# Nanobody edits against UPF0235 protein HVN35_01075

The target is UPF0235 protein HVN35_01075 from Methanobacteriaceae: MNRVQSTAKGITVNIEVSPNSSKFQITGYNQWRQTLEVKIKAPPSKGKANKEIMKEFSKLTGYETEIVSGHKSRRKTLRINGITEQSFVNILKKLKIDL

The starting nanobody, numbered sequentially along the chain: QVQLQESGGGLVQAGGSLRLSCAASEHLDDYLVLGWFRQAPGKEREFVAAILWGLGNTYYADSVKGRFTISRDNAKRTQYLQMSSLKPEDTAVYYCAARLGYVEDFRPERYAYWGQGTQVTVSS

In silico complex, binder last:
């Protein structure tokens, strides 16, 4: 029962970012582009936007989040280290987002 | 960084009730998961109940379902554990705890912030 997973696997997720919002919010999933739609507070400065994204996804999941591609693009790929796909899907369901 | 302080522990007769409180020192991030763990002498710390601070969803260990209720008051930065129909087996030190993230993983090692603990003793 208390066995630790011997190997932690992360997931990757594609997101599309809209800056300059009043709050951080995952607002939906685009089935055609297969991206999560994400509003962030930061201005379009790429350093500030990326920092907010990594912080907010790390807080939401409890796992470290990195941007692995799209650092200068509104479309980015994140890696969330150590979380299972099912756990991430369950979190999104709590936010009323279906993949 | 978040400091947690428990209150409400004590001695109670079997079948009785107690309410534990856990106050936080500062504003709580909506993504926090608050909870209670307990540890009886000679046993490992075990999960009792959890509540998602922002969303309000609740979770319970099977051993306490139907007897214990976790709740929260956001304005007071406080969570509560209402314990009813107490049994001698509920005797333990109860710890308030918190972690970030909505993942459903209630192992103690996932929790970053811990209170000092409050003793609950249920006598026959």
């Amino acid at each position: 029962m208390n066995r630790v997973q011997s190997t932690a696997k992360g997931i990757t997720v594609n997101i599309e970012v809209s800056p300059n919002s009043s709050k951080f919010q995952i607002t939906g999933y685009n089935q055609w582009r297969q991206t999560l739609e994400v509003k962030i507070k930061a201005p379009p400065s790429k350093g500030k936007a990326n920092k907010e994204i990594m912080k907010e996804f790390s807080k939401l999941t409890g796992y470290e989040t990195e941007i692995v591609s799209g650092h200068k693009s509104r479309r980015k790929t994140l890696r969330i280290n150590g979380i299972t796909e099912q756990s991430f899907v369950n979190i999104l369901k709590k936010l009323k987002i279906d993949l | 960084q978040v400091q947690l302080q428990e209150s409400g522990g004590g001695l109670v007769q079997a079948g009785g009730s107690l309410r534990l409180s856990c106050a936080a020192s500062e504003h709580l991030d909506d993504y926090l998961v608050l909870g209670w763990f307990r540890q009886a002498p000679g046993k490992e710390r075990e999960f009792v109940a959890a509540i998602l601070w922002g969303l309000g969803n609740t979770y319970y260990a099977d051993s306490v379902k139907g007897r214990f209720t976790i709740s929260r008051d956001n304005a007071k930065r406080t969570q509560y554990l209402q314990m009813s129909s107490l049994k001698p087996e509920d005797t333990a030190v109860y710890y308030c705890a918190a972690r970030l993230g909505y993942v459903e993983d209630f192992r103690p090692e996932r929790y970053a912030y811990w209170g000092q603990g409050t003793q609950v003793t249920v006598s026959s």

Every structure and binding outcome here comes from computation rather than experiment.

## Trial 1: L55Y

The binder's L55, in CDR2, rests against target K94. Changing it to tyrosine ranks far worse than the starting design, which stays the current lead. The variant cannot be placed reliably, perhaps because a rigid ring fits poorly where leucine meets the lysine.

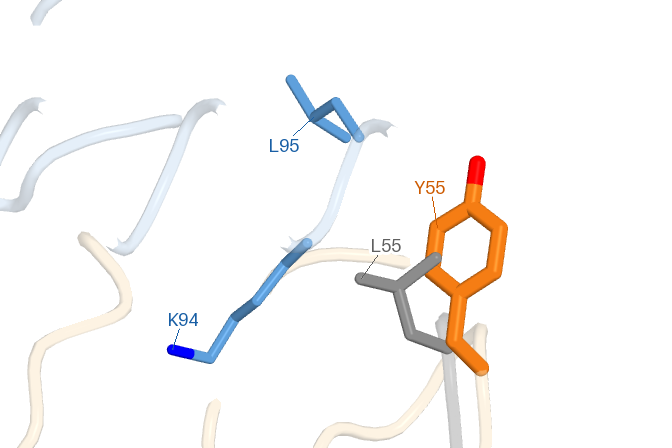
L55Y overlaid on the earlier pose near target K94 and L95, with the old side chain gray, the new one orange and target residues blue. These views use one predicted model apiece and draw its polar contacts as dashes; some don't hold up in repeat predictions, and the text doesn't count them.

## Trial 2: Y31K and Y102E

Binder Y31, in CDR1, lies against target K59 and L60. Y102, in CDR3, contacts target L60 and I91 and makes a backbone hydrogen bond with L60. The pair is predicted to be strongly deleterious and is dropped. No dependable pose emerges; both edits bring charge to a greasy surface, so either could be responsible.

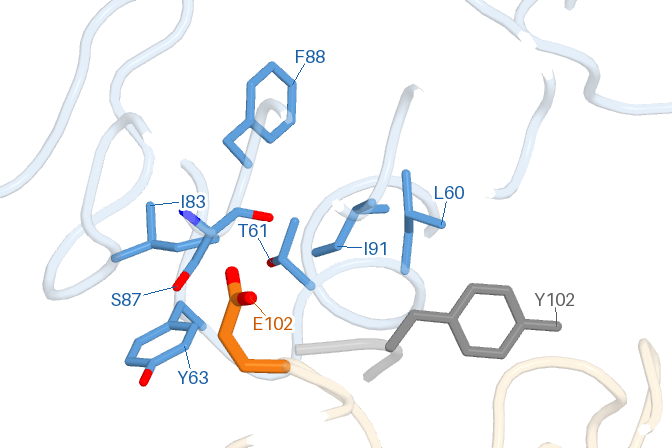
Y102E overlaid on the earlier pose near target L60, Y63 and I91.

## Trial 3: R110H

In CDR3, binder R110 leans on target Y63 and hydrogen-bonds to the backbone of G62. Histidine comes out far behind in the prediction and is not kept. Its binding mode is uncertain, but the shorter side chain probably cannot match arginine's reach.

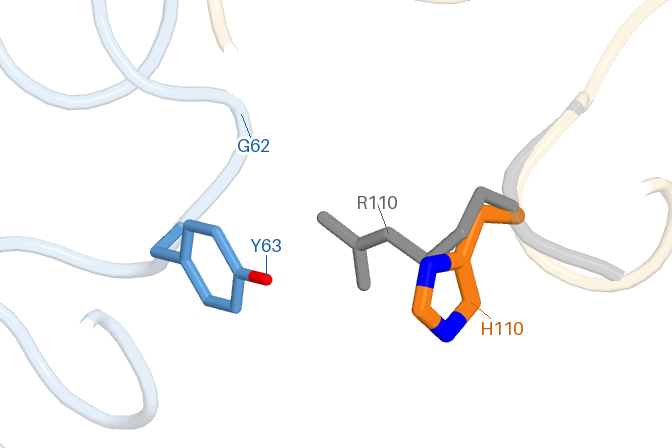
R110H overlaid on the earlier pose beside target G62 and Y63.

## Trial 4: Y31D

This edit replaces the binder ring that covers target K59 and L60. It underperforms badly in silico and is discarded, with no convincing complex. Aspartate could in principle pair with lysine, but the site seems to need nonpolar surface more.

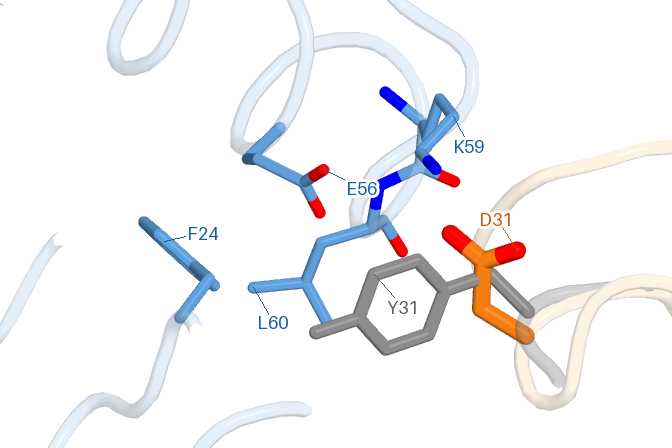
Y31D overlaid on the earlier pose near target F24, E56, K59 and L60.

## Trial 5: Y31T and G101E

Binder Y31 changes again, along with CDR3's G101, whose backbone hydrogen-bonds to that of target K59. The variant ranks far worse and is set aside. Its placement is unresolved; losing the ring or crowding the close backbone approach could each explain the result.

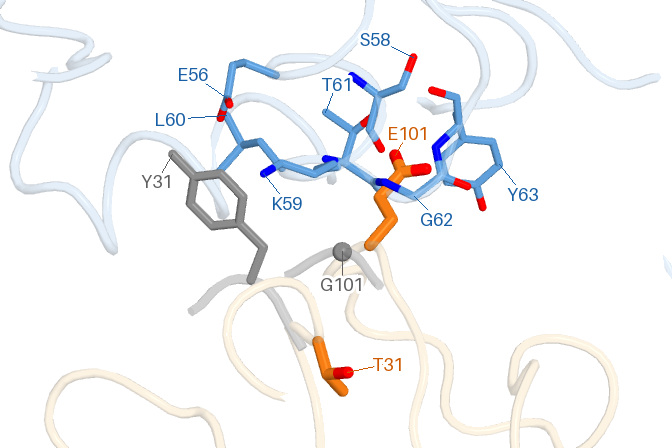
Y31T and G101E overlaid on the earlier pose near target E56, K59 and L60.

## Trial 6: N57D and Y102L

Binder N57, in CDR2, has no lasting target contact, while Y102 sits against target L60 and I91. This pair comes out ahead in the prediction and becomes the current lead.

L102 preserves the packing and the backbone bond, and D57 grazes target K94. Elsewhere, binder Y59 gains a hydrogen bond to K94, and binder V103 reaches target I91. Leucine may let the loop settle better, and aspartate may complement the lysine, but their contributions cannot be separated.

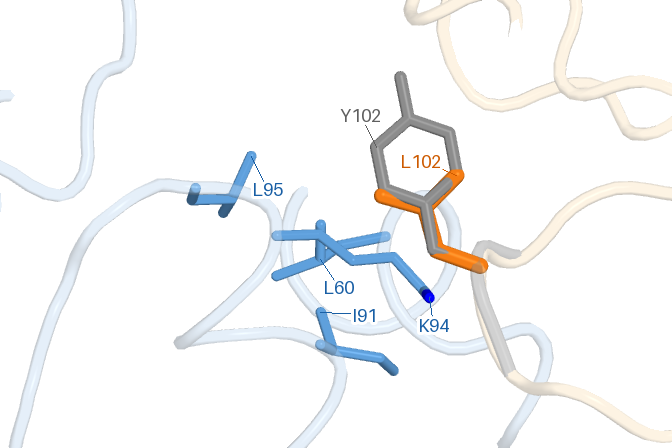
Y102L beside target L60, I91, K94 and L95.

## Trial 7: L52T and L102F

Binder L52, in CDR2, lies along target K94, and L102 meets target L60 and I91. The variant is predicted to bind much more weakly, so the current lead stands. No trustworthy pose is found. Threonine may cover the lysine poorly; ring size alone is a weak explanation, since tyrosine fitted at position 102.

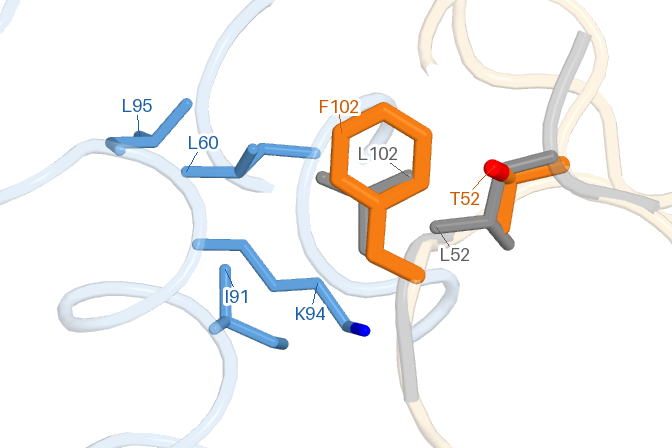
L102F and L52T with target L60, I91, K94 and L95.

## Trial 8: V103F and R110W

Binder V103, in CDR3, nestles among target Y63, I83 and I91, while R110 engages G62 and Y63. The double edit ranks worse and is not retained. Both new rings touch Y63, but position 103 loses the isoleucines and position 110 loses its hydrogen bond. Extra bulk apparently does not replace that fit.

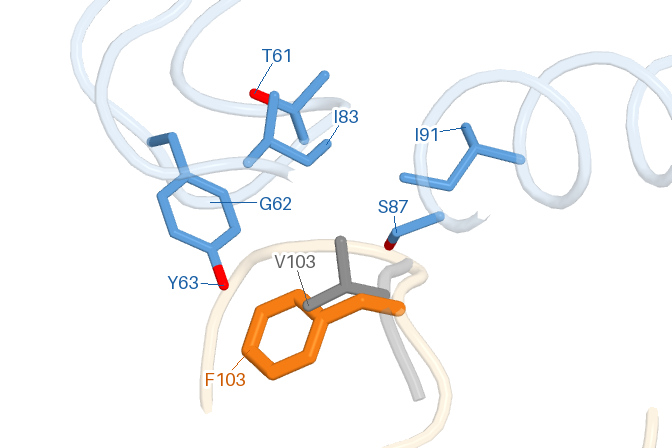
V103F near target Y63, I83 and I91.

## Trial 9: Y59P

Binder Y59, in CDR2, hydrogen-bonds to target K94. Proline is predicted to be highly deleterious and is rejected. The pose becomes uncertain, plausibly because proline removes the hydroxyl and may also distort the binder's backbone.

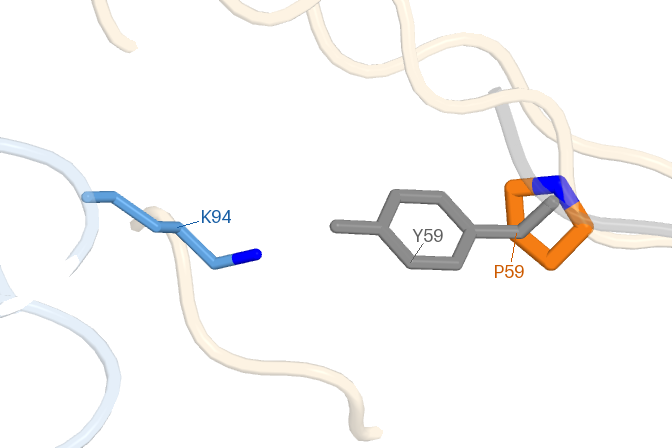
Y59P with target K94.

## Trial 10: L100S and G101Y

These CDR3 neighbors both engage target K59, L100 through packing and G101 through its backbone. Far behind in the prediction, the pair goes no further. No reliable arrangement emerges; serine gives up nonpolar surface, and tyrosine may obstruct the backbone approach.

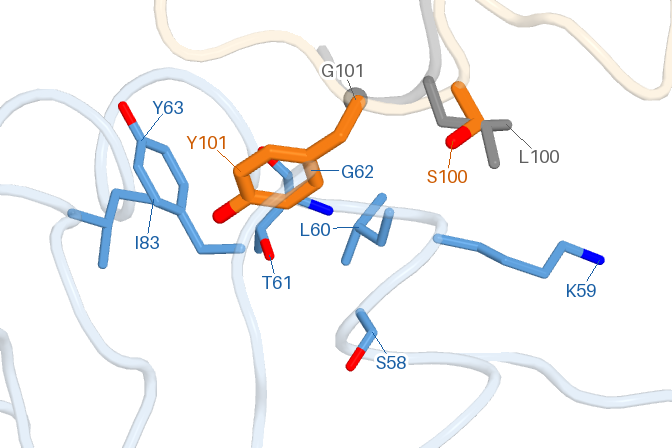
G101Y and L100S overlaid on the earlier pose near target K59, L60 and G62.

## Trial 11: R110H

Histidine is now tried in the current lead, where binder R110 still contacts target G62 and Y63. It underperforms in silico and is dropped. H110 makes no persistent contact, and binder V103 loses target Y63 and I83. This suggests that arginine also helps seat the rest of the loop.

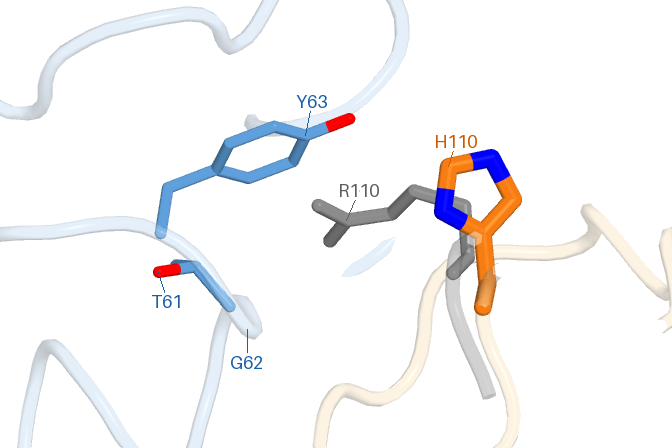
R110H near target T61, G62 and Y63.

## Trial 12: D57W and E104Y

Binder D57 brushes target K94, and E104, in CDR3, forms a salt bridge with it. The variant ranks far worse and is discarded. It has no well-defined pose, possibly because both negative charges near the lysine give way to bulky rings.

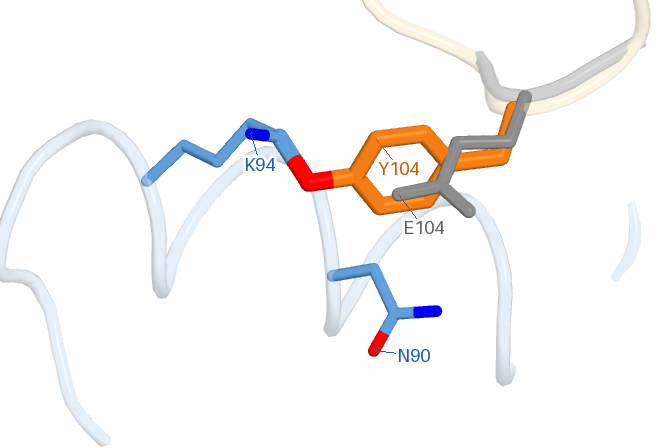
E104Y near target N90 and K94.

## Trial 13: L100V and G101S

Smaller changes come to the binder residues that hold the side chain and backbone of target K59. Much weaker binding is predicted, and neither edit is kept. The complex is again uncertain. Valine may be too short, or position 101 may tolerate no side chain at all.

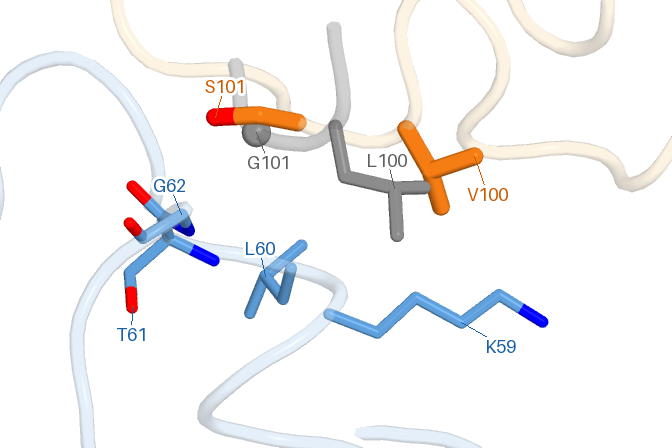
G101S and L100V near target K59, L60, T61 and G62.

## Trial 14: D29V and E104F

Binder D29, in CDR1, makes a salt bridge to target K59, as E104 does to K94. This pair underperforms severely in silico and is set aside. It cannot be positioned with confidence, probably because neither replacement can pair with a lysine's charge.

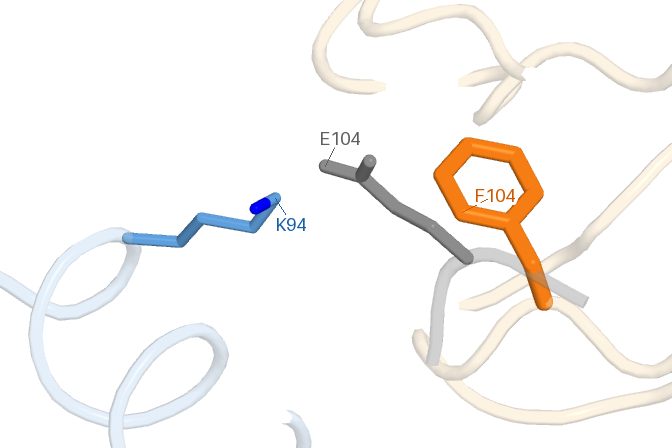
E104F beside target K94.

## Trial 15: Y31F and G54R

Binder Y31 covers target K59 and L60, while G54, in CDR2, has no regular contact. The variant outperforms the current lead in silico and takes its place.

F31 keeps the old contacts and adds target F24. R54 lies near target K23, a like-charge pairing that offers no obvious benefit. A more hydrophobic ring is the likelier explanation, though neither edit is tested alone.

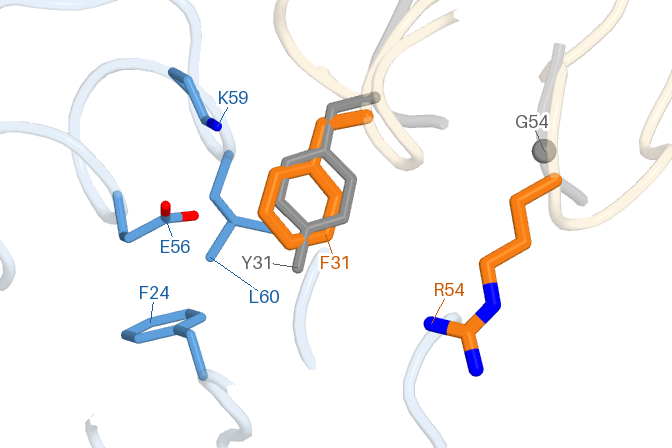
Y31F and G54R, with target F24, E56, K59 and L60.

## Trial 16: L55I and Y59D

Binder L55 rests on target K94, which binder Y59 now only skims. The pair ranks far worse and is not carried forward. I55 still meets K94, D59 has no stable contact, and binder V103 loses target I83. The binder may shift slightly, but these changes do not fully explain so large a drop.

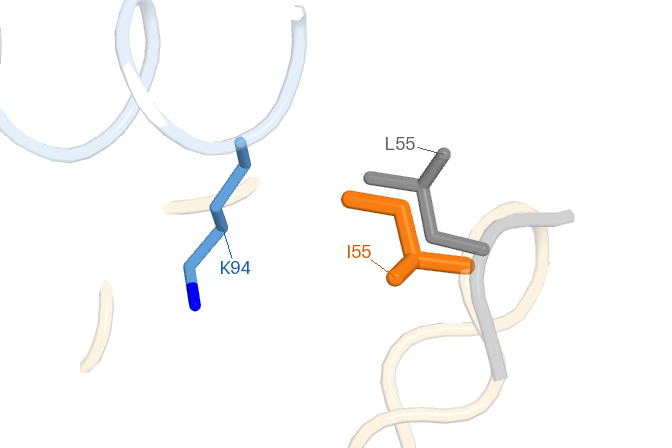
L55I beside target K94.

## Trial 17: L32T

Binder L32, in CDR1, makes no sustained contact with the target. Threonine is predicted to be beneficial and joins the current lead. T32 makes no such contact either, so the interface does not explain the gain; an effect on loop shape is possible.

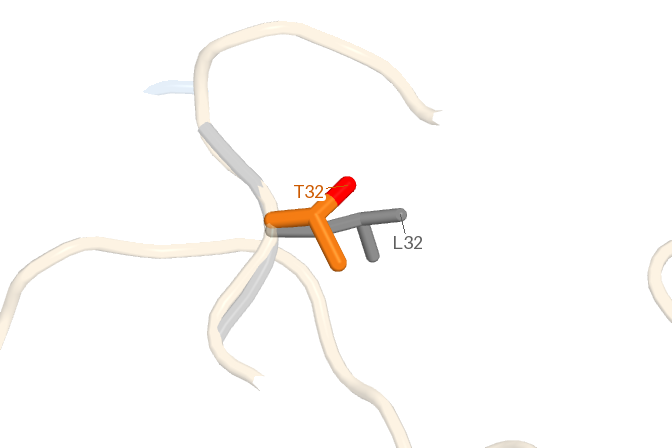
L32T, with no target residue close enough to be drawn.

## Trial 18: G101W and L102V

Binder G101 and L102 bond to the backbones of target K59 and L60, and L102 also packs against L60 and I91. The variant comes out far behind in the prediction and is dropped. Without a credible pose, one can only infer that tryptophan crowds the backbone or valine falls short of the hydrophobic patch.

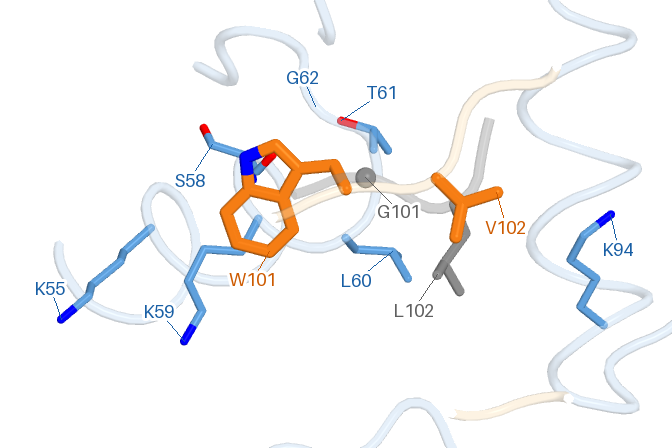
G101W and L102V overlaid on the earlier pose near target K59, L60 and K94.

## The final design

The best design carries Y31F, L32T, G54R, N57D and Y102L. It ranks far better than the start, with a confidently predicted interface.

Its sequence: QVQLQESGGGLVQAGGSLRLSCAASEHLDDFTVLGWFRQAPGKEREFVAAILWRLGDTYYADSVKGRFTISRDNAKRTQYLQMSSLKPEDTAVYYCAARLGLVEDFRPERYAYWGQGTQVTVSS

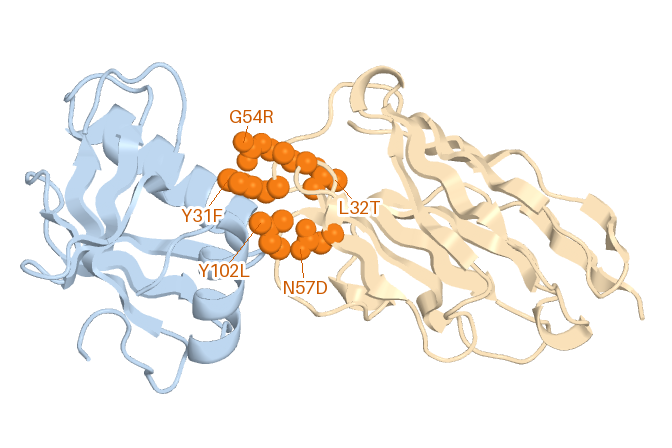
The final complex, with the target pale blue, the binder pale orange and side chains that differ from the start as orange spheres.

## What this target wants

The predictions favor a binder that covers a hydrophobic patch and engages two helical lysines, K59 and K94. Each lysine gets an acid and nonpolar packing: binder D29, F31 and L100 for K59, and binder E104, L52 and L55 for K94.

On the patch, the favored arrangement puts binder F31 against target F24 and L60, L102 against L60 and I91, and compact V103 among Y63, I83 and I91. Binder G101 and L102 supply backbone hydrogen bonds, while the long R110 reaches target G62 and Y63.

Single edits argue against aspartate at binder position 31, tyrosine at 55, proline at 59 and histidine at 110. Paired edits, less conclusively, argue against replacing G101, shortening L100, enlarging V103 or trading the salt-bridging acids for uncharged, hydrophobic side chains.